# Mutating a minibinder against a PepSY domain protein

The target is a PepSY domain-containing protein from Acidobacterium capsulatum.

Target sequence: MKIQFNTLATASLALALAAGVSYAQEVHIPFSQLPPAVQQAVQQQKSHGATVRGYVSDRENGRTEYEVETIRHGMTRDISIDAAGHVLEVEQQVPLSQVPAAAKAAIQKGAAGGHLIRVEKVTSSMSSEVAYEAGIRAHGRYHEVRVHPDGSPAPESD

Starting binder: DEYDELVGLIFDYWKADEKRFKKLAPKILKLMSKLYPDKGEKFSEAVEKGDDEAAYKVLLGVI

Folding the sequences together gives this model.
């Protein structure tokens, strides 16, 4: 998750000289504040046995995305969905054995000096190639690294 | 189920800053003591000593 926020300049196009800051505002919200299509997706996850841990709304690039945080059989799955119910991204925890060797090597190198917490397979509606994201705790701090299947650095989403 | 709930709390704990560690540890201990009493005892001891590495190792054995 990341913290950003949008500035809505409603009255002045003359503010084009100011550095535009794209704000993503991540807010944990209750189920009742989810759009109906997202509520239906949540119920489908529950009917398949997932434990739903929470919901996040995230305003990014002038629109709101919703993240449904789930766990099933000890594995996390976070699903990003738009207001209409289209799945934008899925972050699915996977064992290292399912990570391509080059990506695994890059992740293990990035985790040197710390602890590898989990690895997620990231699928996106905007990309044909999956990515792998590693959660790493080092020096009392948590950070994430994302790599392509060949181990090269990948851009983080949101 | 309670295992999935515990796993979620463990990941929250690993991502947390110091303030959140203090709020999460009792919740983790409650579920660990129920599901894994021996690990719950070890986790409690590590937290009381401020031994973050020991606490991490106990939680790693759960997932």
């Amino acid at each position: 998750m990341k913290i950003q926020f949008n500035t809505l300049a409603t009255a002045s196009l003359a503010l084009a000289l100011a550095a535009g800051v794209s704000y993503a505002q991540e807010v944990h919200i209750p189920f009742s504040q989810l759009p109906p299509a997202v509520q239906q997706a949540v119920q489908q996850q529950k009917s398949h046995g997932a434990t739903v841990r929470g919901y996040v709304s995230d305003r990014e690039n002038g629109r709101t995305e919703y993240e449904v945080e789930t766990i099933r059989h000890g594995m996390t799955r976070d699903i990003s969905i738009d207001a209409a119910g289209h799945v934008l991204e899925v972050e699915q925890q996977v064992p290292l054995s399912q990570v391509p060797a080059a990506a695994k090597a890059a992740i293990q190198k990035g985790a040197a000096g710390g602890h590898l917490i989990r690895v997620e397979k990231v699928t996106s509606s905007m990309s044909s190639e999956v990515a792998y994201e590693a959660g790493i705790r080092a020096h009392g701090r948590y950070h994430e690294v994302r790599v392509h299947p060949d181990g090269s650095p990948a851009p983080e989403s949101d | 189920d309670e295992y999935d709930e515990l796993v979620g709390l463990i990941f929250d704990y690993w991502k947390a800053d110091e303030k959140r560690f203090k709020k999460l540890a009792p919740k983790i201990l409650k579920l660990m003591s129920k599901l894994y009493p021996d690990k719950g005892e070890k986790f409690s001891e590590a937290v009381e000593k401020g031994d973050d590495e020991a606490a991490y190792k106990v939680l790693l054995g759960v997932i």

All structures and binding effects here come from computation, not from measurement.

## The first helix and its neighbours

Q: Would D12M disrupt binding to the target?

A: Yes, binding is predicted to weaken. Asp12, in the binder's first helix, forms a salt bridge with the target's Arg53, which neutral methionine cannot do. That is the likely cause, although this candidate cannot be placed reliably on the target.

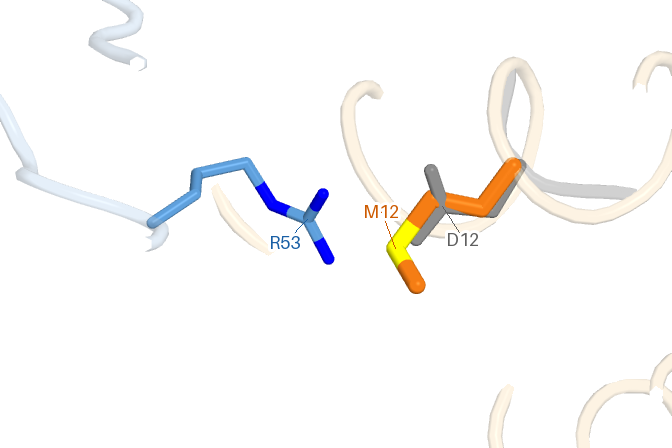
D12M is overlaid on the earlier pose near target Arg53, with the old side chain gray, the new one orange and target residues blue. Here and below, any dashes link polar atoms that lie close in one sampled model; the text counts only contacts that most of the models share.

Q: How is binding affected by V7F with F21L?

A: It isn't, really, in the prediction. The binder's Val7 rests against target Ile71 and Gly74, while the larger Phe7 keeps only Gly74. Position 21, in the binder's second helix, makes no lasting contact either way. Gains and losses elsewhere may cancel, and the starting design stays.

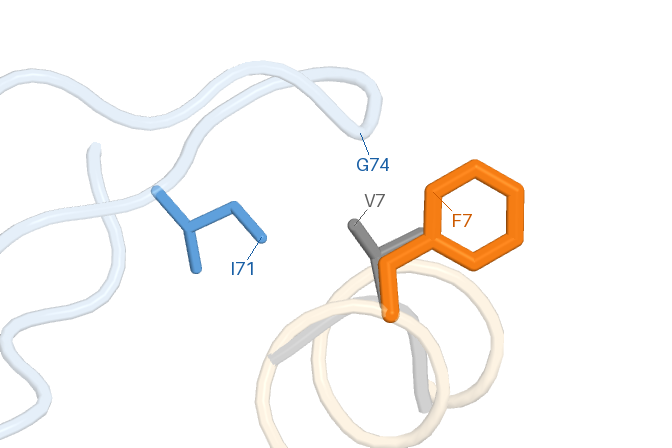
V7F is shown beside target Ile71 and Gly74.

Q: Does L9E cost us anything in binding?

A: Yes, a great deal of predicted binding is lost. The binder's Leu9 only grazes target Arg53. Glutamate might seem a natural partner for arginine, but no dependable pose emerges, and the contacts do not explain the loss.

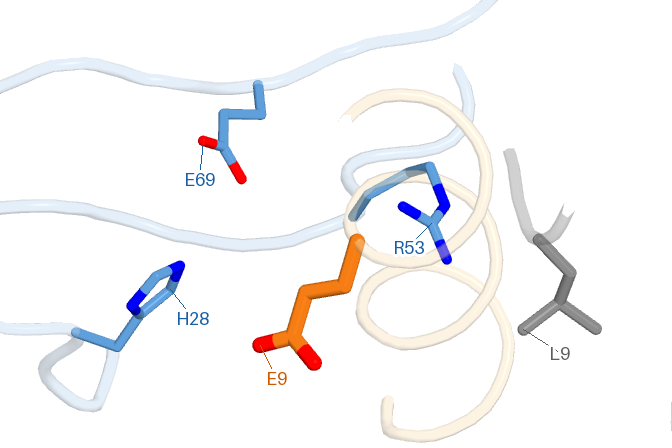
L9E is overlaid on the earlier pose near target His28, Arg53 and Glu69.

Q: Would L9E, F11Y and F21N together disrupt binding?

A: No, modelled binding looks undisturbed. The binder's Glu9 now forms a salt bridge with target Arg53, its Tyr11 hydrogen-bonds to target Gln93, and its Asn21 brushes target Arg137. F11Y, F21N or both apparently offset L9E, but with no net gain, none is kept.

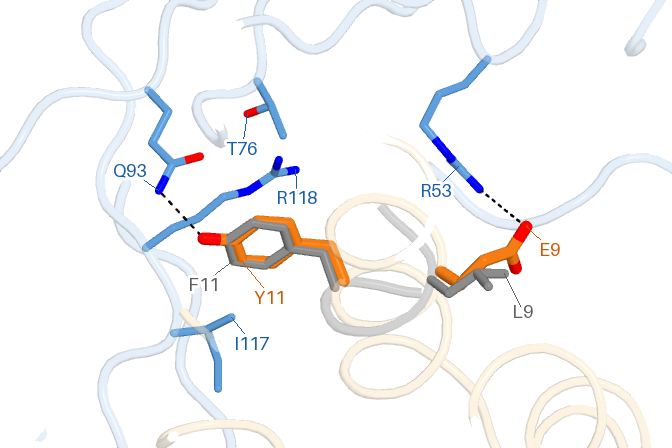
F11Y and L9E are shown with target Arg53, Thr76, Gln93, Ile117 and Arg118.

## The second helix

Q: How is binding affected by F21Q?

A: Positively, and by a large predicted margin. Unlike Phe21, the binder's Gln21 just reaches target Arg137, which also gains a backbone hydrogen bond with binder Ala16. A polar side chain may suit this charged edge better than an aromatic ring, though such small contact changes hardly explain the whole gain. This becomes the best design so far.

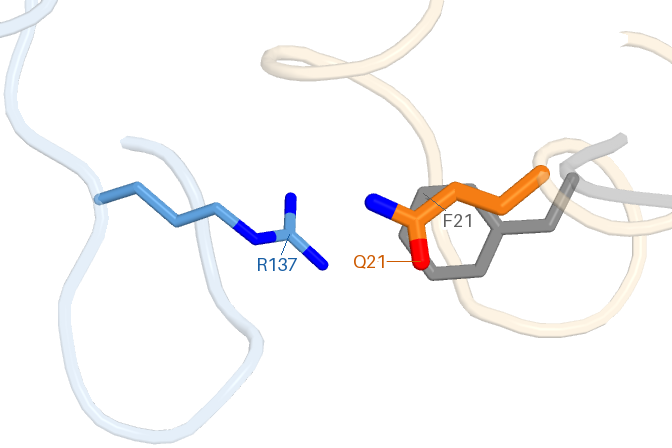
F21Q is shown near target Arg137.

Q: Does adding K22R cost us anything?

A: No cost; computed binding holds. Both side chains are positive, and neither steadily engages the target from binder position 22. The mutation is not carried forward.

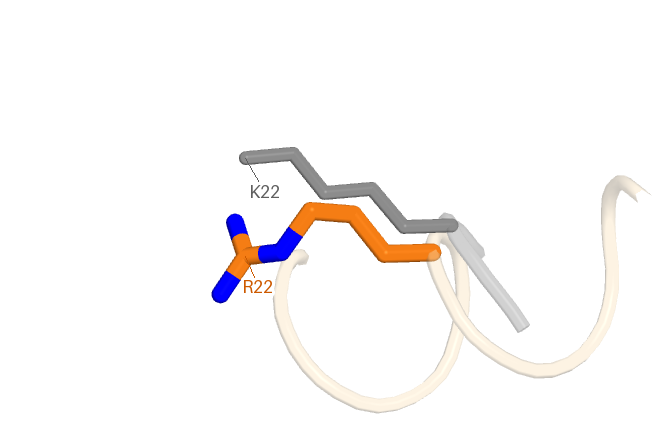
K22R is shown with no target residue close enough to draw.

## The first and fourth helices

Q: Would V7K disrupt binding?

A: Yes, weaker binding is expected. The binder's Val7 sits against target Gly74, whereas the long, charged Lys7 only skims that residue and target Ile71. The backbone hydrogen bond between binder Ala16 and target Arg137 also goes. Looser packing may contribute to the decline.

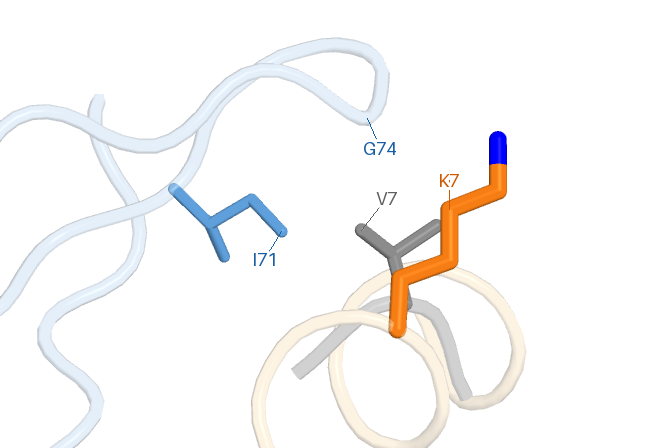
V7K is shown beside target Ile71 and Gly74.

Q: How is binding affected when V7K comes with W14L and Y56I?

A: Positively, the prediction says. Binder Lys7 now packs against target Gly74, and binder Leu14 keeps tryptophan's contact with target Ile117 and its backbone hydrogen bond to target Arg137. In the binder's fourth helix, Ile56 touches target Arg137 as well as His115, while binder Lys57 and Leu60 also settle against that histidine.

Smaller hydrophobic side chains may let this helix fit more closely, but no single mutation can take the credit. All three join F21Q in the best design so far.

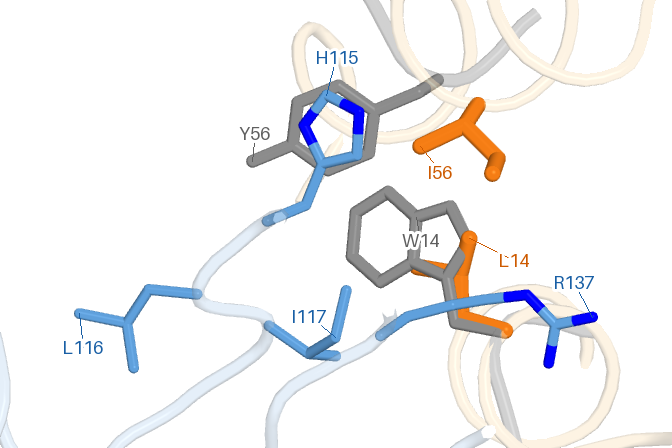
W14L and Y56I are shown with target His115, Leu116, Ile117 and Arg137.

Q: Does D4M cost us anything?

A: Yes, predicted binding drops. The binder's Asp4 lies against target Ile71 and Arg72 and hydrogen-bonds to the backbone of the target loop at His73 and Gly74. Methionine keeps the packing but loses those bonds, and a new salt bridge from binder Asp52 to target Arg137 apparently fails to compensate.

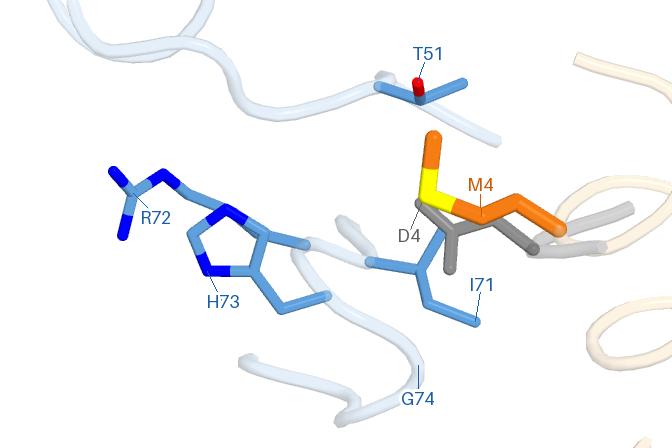
D4M is shown beside target Thr51 and Ile71 through Gly74.

Q: Would F11Y with A55V disrupt binding?

A: No, the pair enhances modelled binding. The binder's Tyr11 keeps phenylalanine's packing against target Thr76, Ile117 and Arg118, and adds packing and a hydrogen bond with target Gln93. Binder Lys15 gains a salt bridge to target Glu144, although some contacts elsewhere are lost.

Binder Val55 has no stable target contact, so tyrosine's hydroxyl is a plausible contributor, but the two mutations are not tested separately. Both are carried forward.

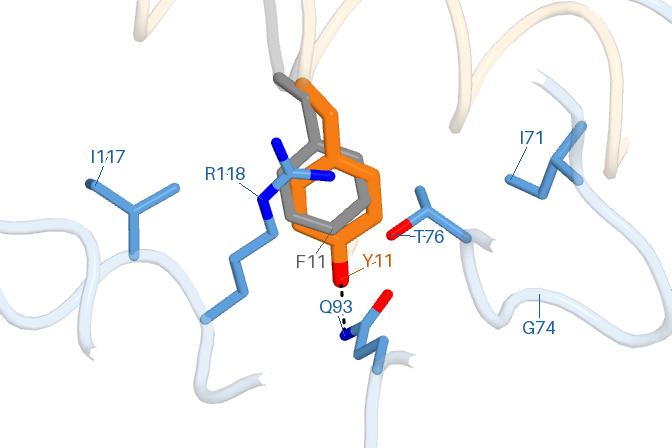
F11Y is shown among target residues including Thr76, Gln93, Ile117 and Arg118.

Q: How is binding affected by E53D?

A: Negatively, as computed. Glu53, in the binder's fourth helix, hydrogen-bonds to target His115, while Asp53 hardly reaches it. The charge is unchanged, so the shorter side chain probably makes this bond harder to form well.

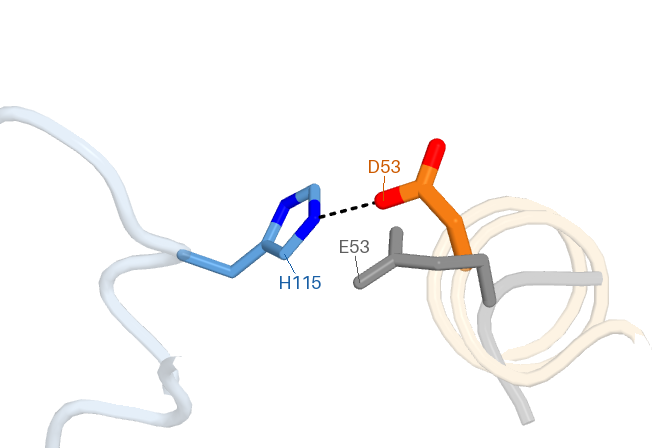
E53D is shown beside target His115.

## The target's His73 loop and surrounding strands

Q: Does D4L cost us anything?

A: Yes, predicted binding falls sharply. The binder's Leu4 touches only target Ile71, giving up packing with target Arg72 and His73 and both hydrogen bonds to the loop. Leucine has no side-chain oxygen to offer, and losing packing too may explain why it costs more than methionine does.

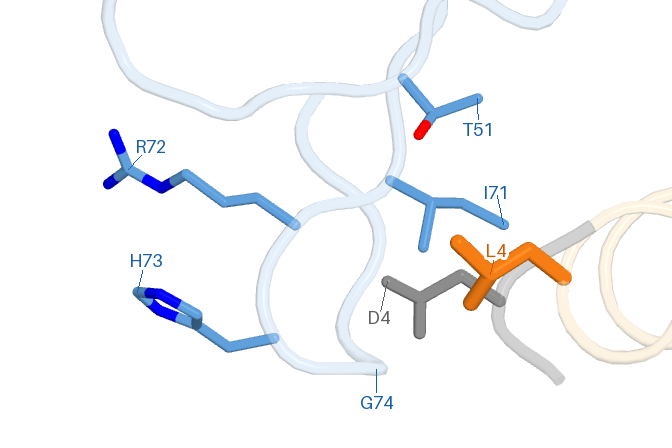
D4L is shown beside target Thr51 and Ile71 through Gly74.

Q: Would Y11E, A16L and I56V together disrupt binding?

A: Yes, severe disruption is predicted. Before these mutations, binder Tyr11 nestles among target Thr76, Gln93, Ile117 and Arg118, binder Ala16 grazes target Arg137 from a loop, and binder Ile56 meets target His115 and Arg137. Trading the aromatic ring for a charge is a reasonable suspect, but with three changes and no trustworthy pose, the cause stays open.

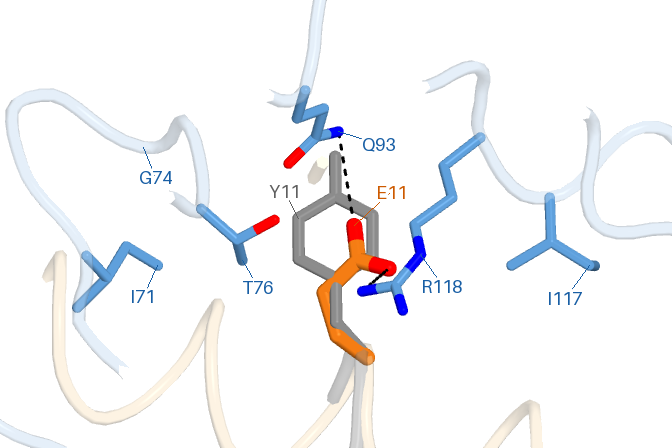
Y11E is shown with target residues including Thr76, Gln93, Ile117 and Arg118.

Q: How is binding affected by D4N?

A: Negatively, in the model. The binder's Asn4 retains packing with target Ile71 and the bond to target Gly74, but loses its hold on target Arg72 and His73. Asparagine is about the size of aspartate, which suggests that the loop prefers a carboxylate, with its two hydrogen-bond-accepting oxygens.

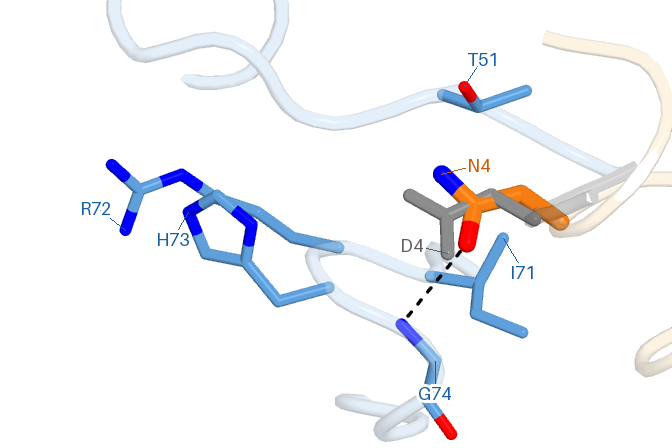
D4N is shown beside target Thr51 and Ile71 through Gly74.

Q: Do D4Q, Y11Q and L14E together cost us anything?

A: Yes, the computed loss is large, and the candidate finds no convincing position on the target. The binder gives up its loop-binding aspartate, the aromatic ring at position 11 and the leucine that lies against target Ile117. Any of these could matter, and their shares cannot be separated.

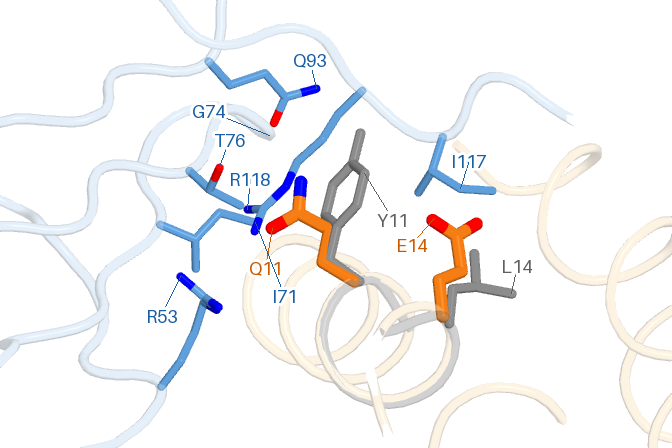
Y11Q and L14E are overlaid on the earlier pose near target residues including Thr76, Gln93, Ile117 and Arg118.

Q: Would K15S, R20L and E53D together disrupt binding?

A: Yes, binding is expected to weaken. Binder Ser15 still touches target Tyr142 but lacks lysine's salt bridge to target Glu144, and binder Leu20 loses arginine's contact with target His28. Binder Asp53 does hydrogen-bond to target His115 here, so the shorter acid can reach. Since E53D also lowers predicted binding alone, the lost contacts may not be the whole cause.

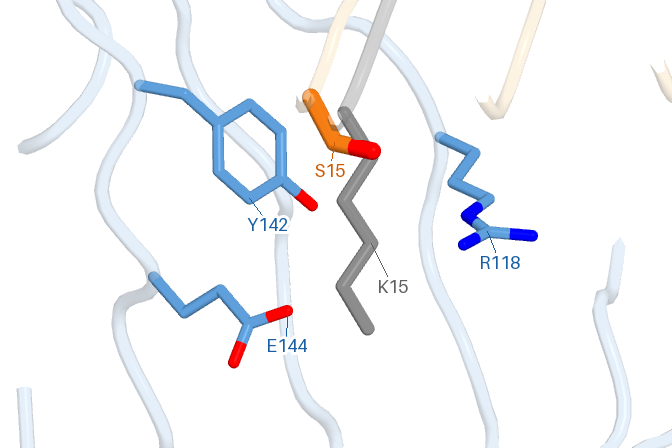
K15S is shown with target Arg118, Tyr142 and Glu144.

## The whole interface

The best design overall carries V7K, F11Y, W14L, F21Q, A55V and Y56I. It is predicted to bind far better than the starting design, with a confidently modelled interface.

Final binder: DEYDELKGLIYDYLKADEKRQKKLAPKILKLMSKLYPDKGEKFSEAVEKGDDEAVIKVLLGVI

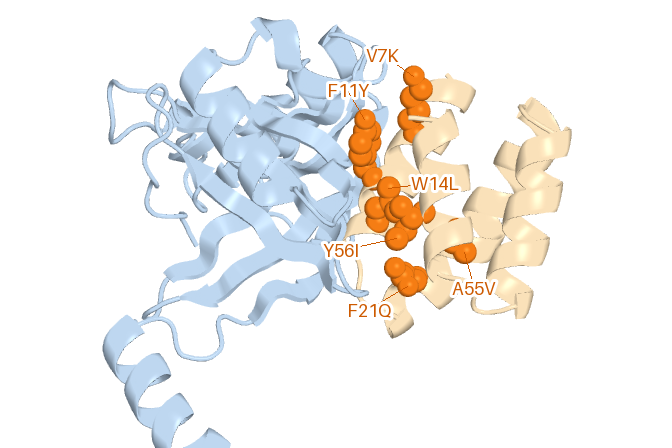
The final complex shows the target in pale blue and the binder in pale orange, with side chains that differ from the start as orange spheres.

The predictions favor an interface carried by the binder's first and fourth helices. On the first, they favor Asp4 for the backbone of target His73 and Gly74, Asp12 for target Arg53, and an aromatic ring at position 11, where tyrosine can also bond to target Gln93. With less direct support, they favor the binder's hydrophobic Leu14 against target Ile117 and its positive Lys15 near target Glu144.

Around target His115, they favor the longer acid at binder position 53, alongside hydrophobic packing from binder Ile56 and Leu60. Near target Arg137, they strongly favor glutamine over phenylalanine at binder position 21.

They argue against replacing the binder's acids at positions 4 and 12 with neutral side chains, or shortening its Glu53. They also disfavor L9E or V7K alone, although each is tolerated alongside other mutations.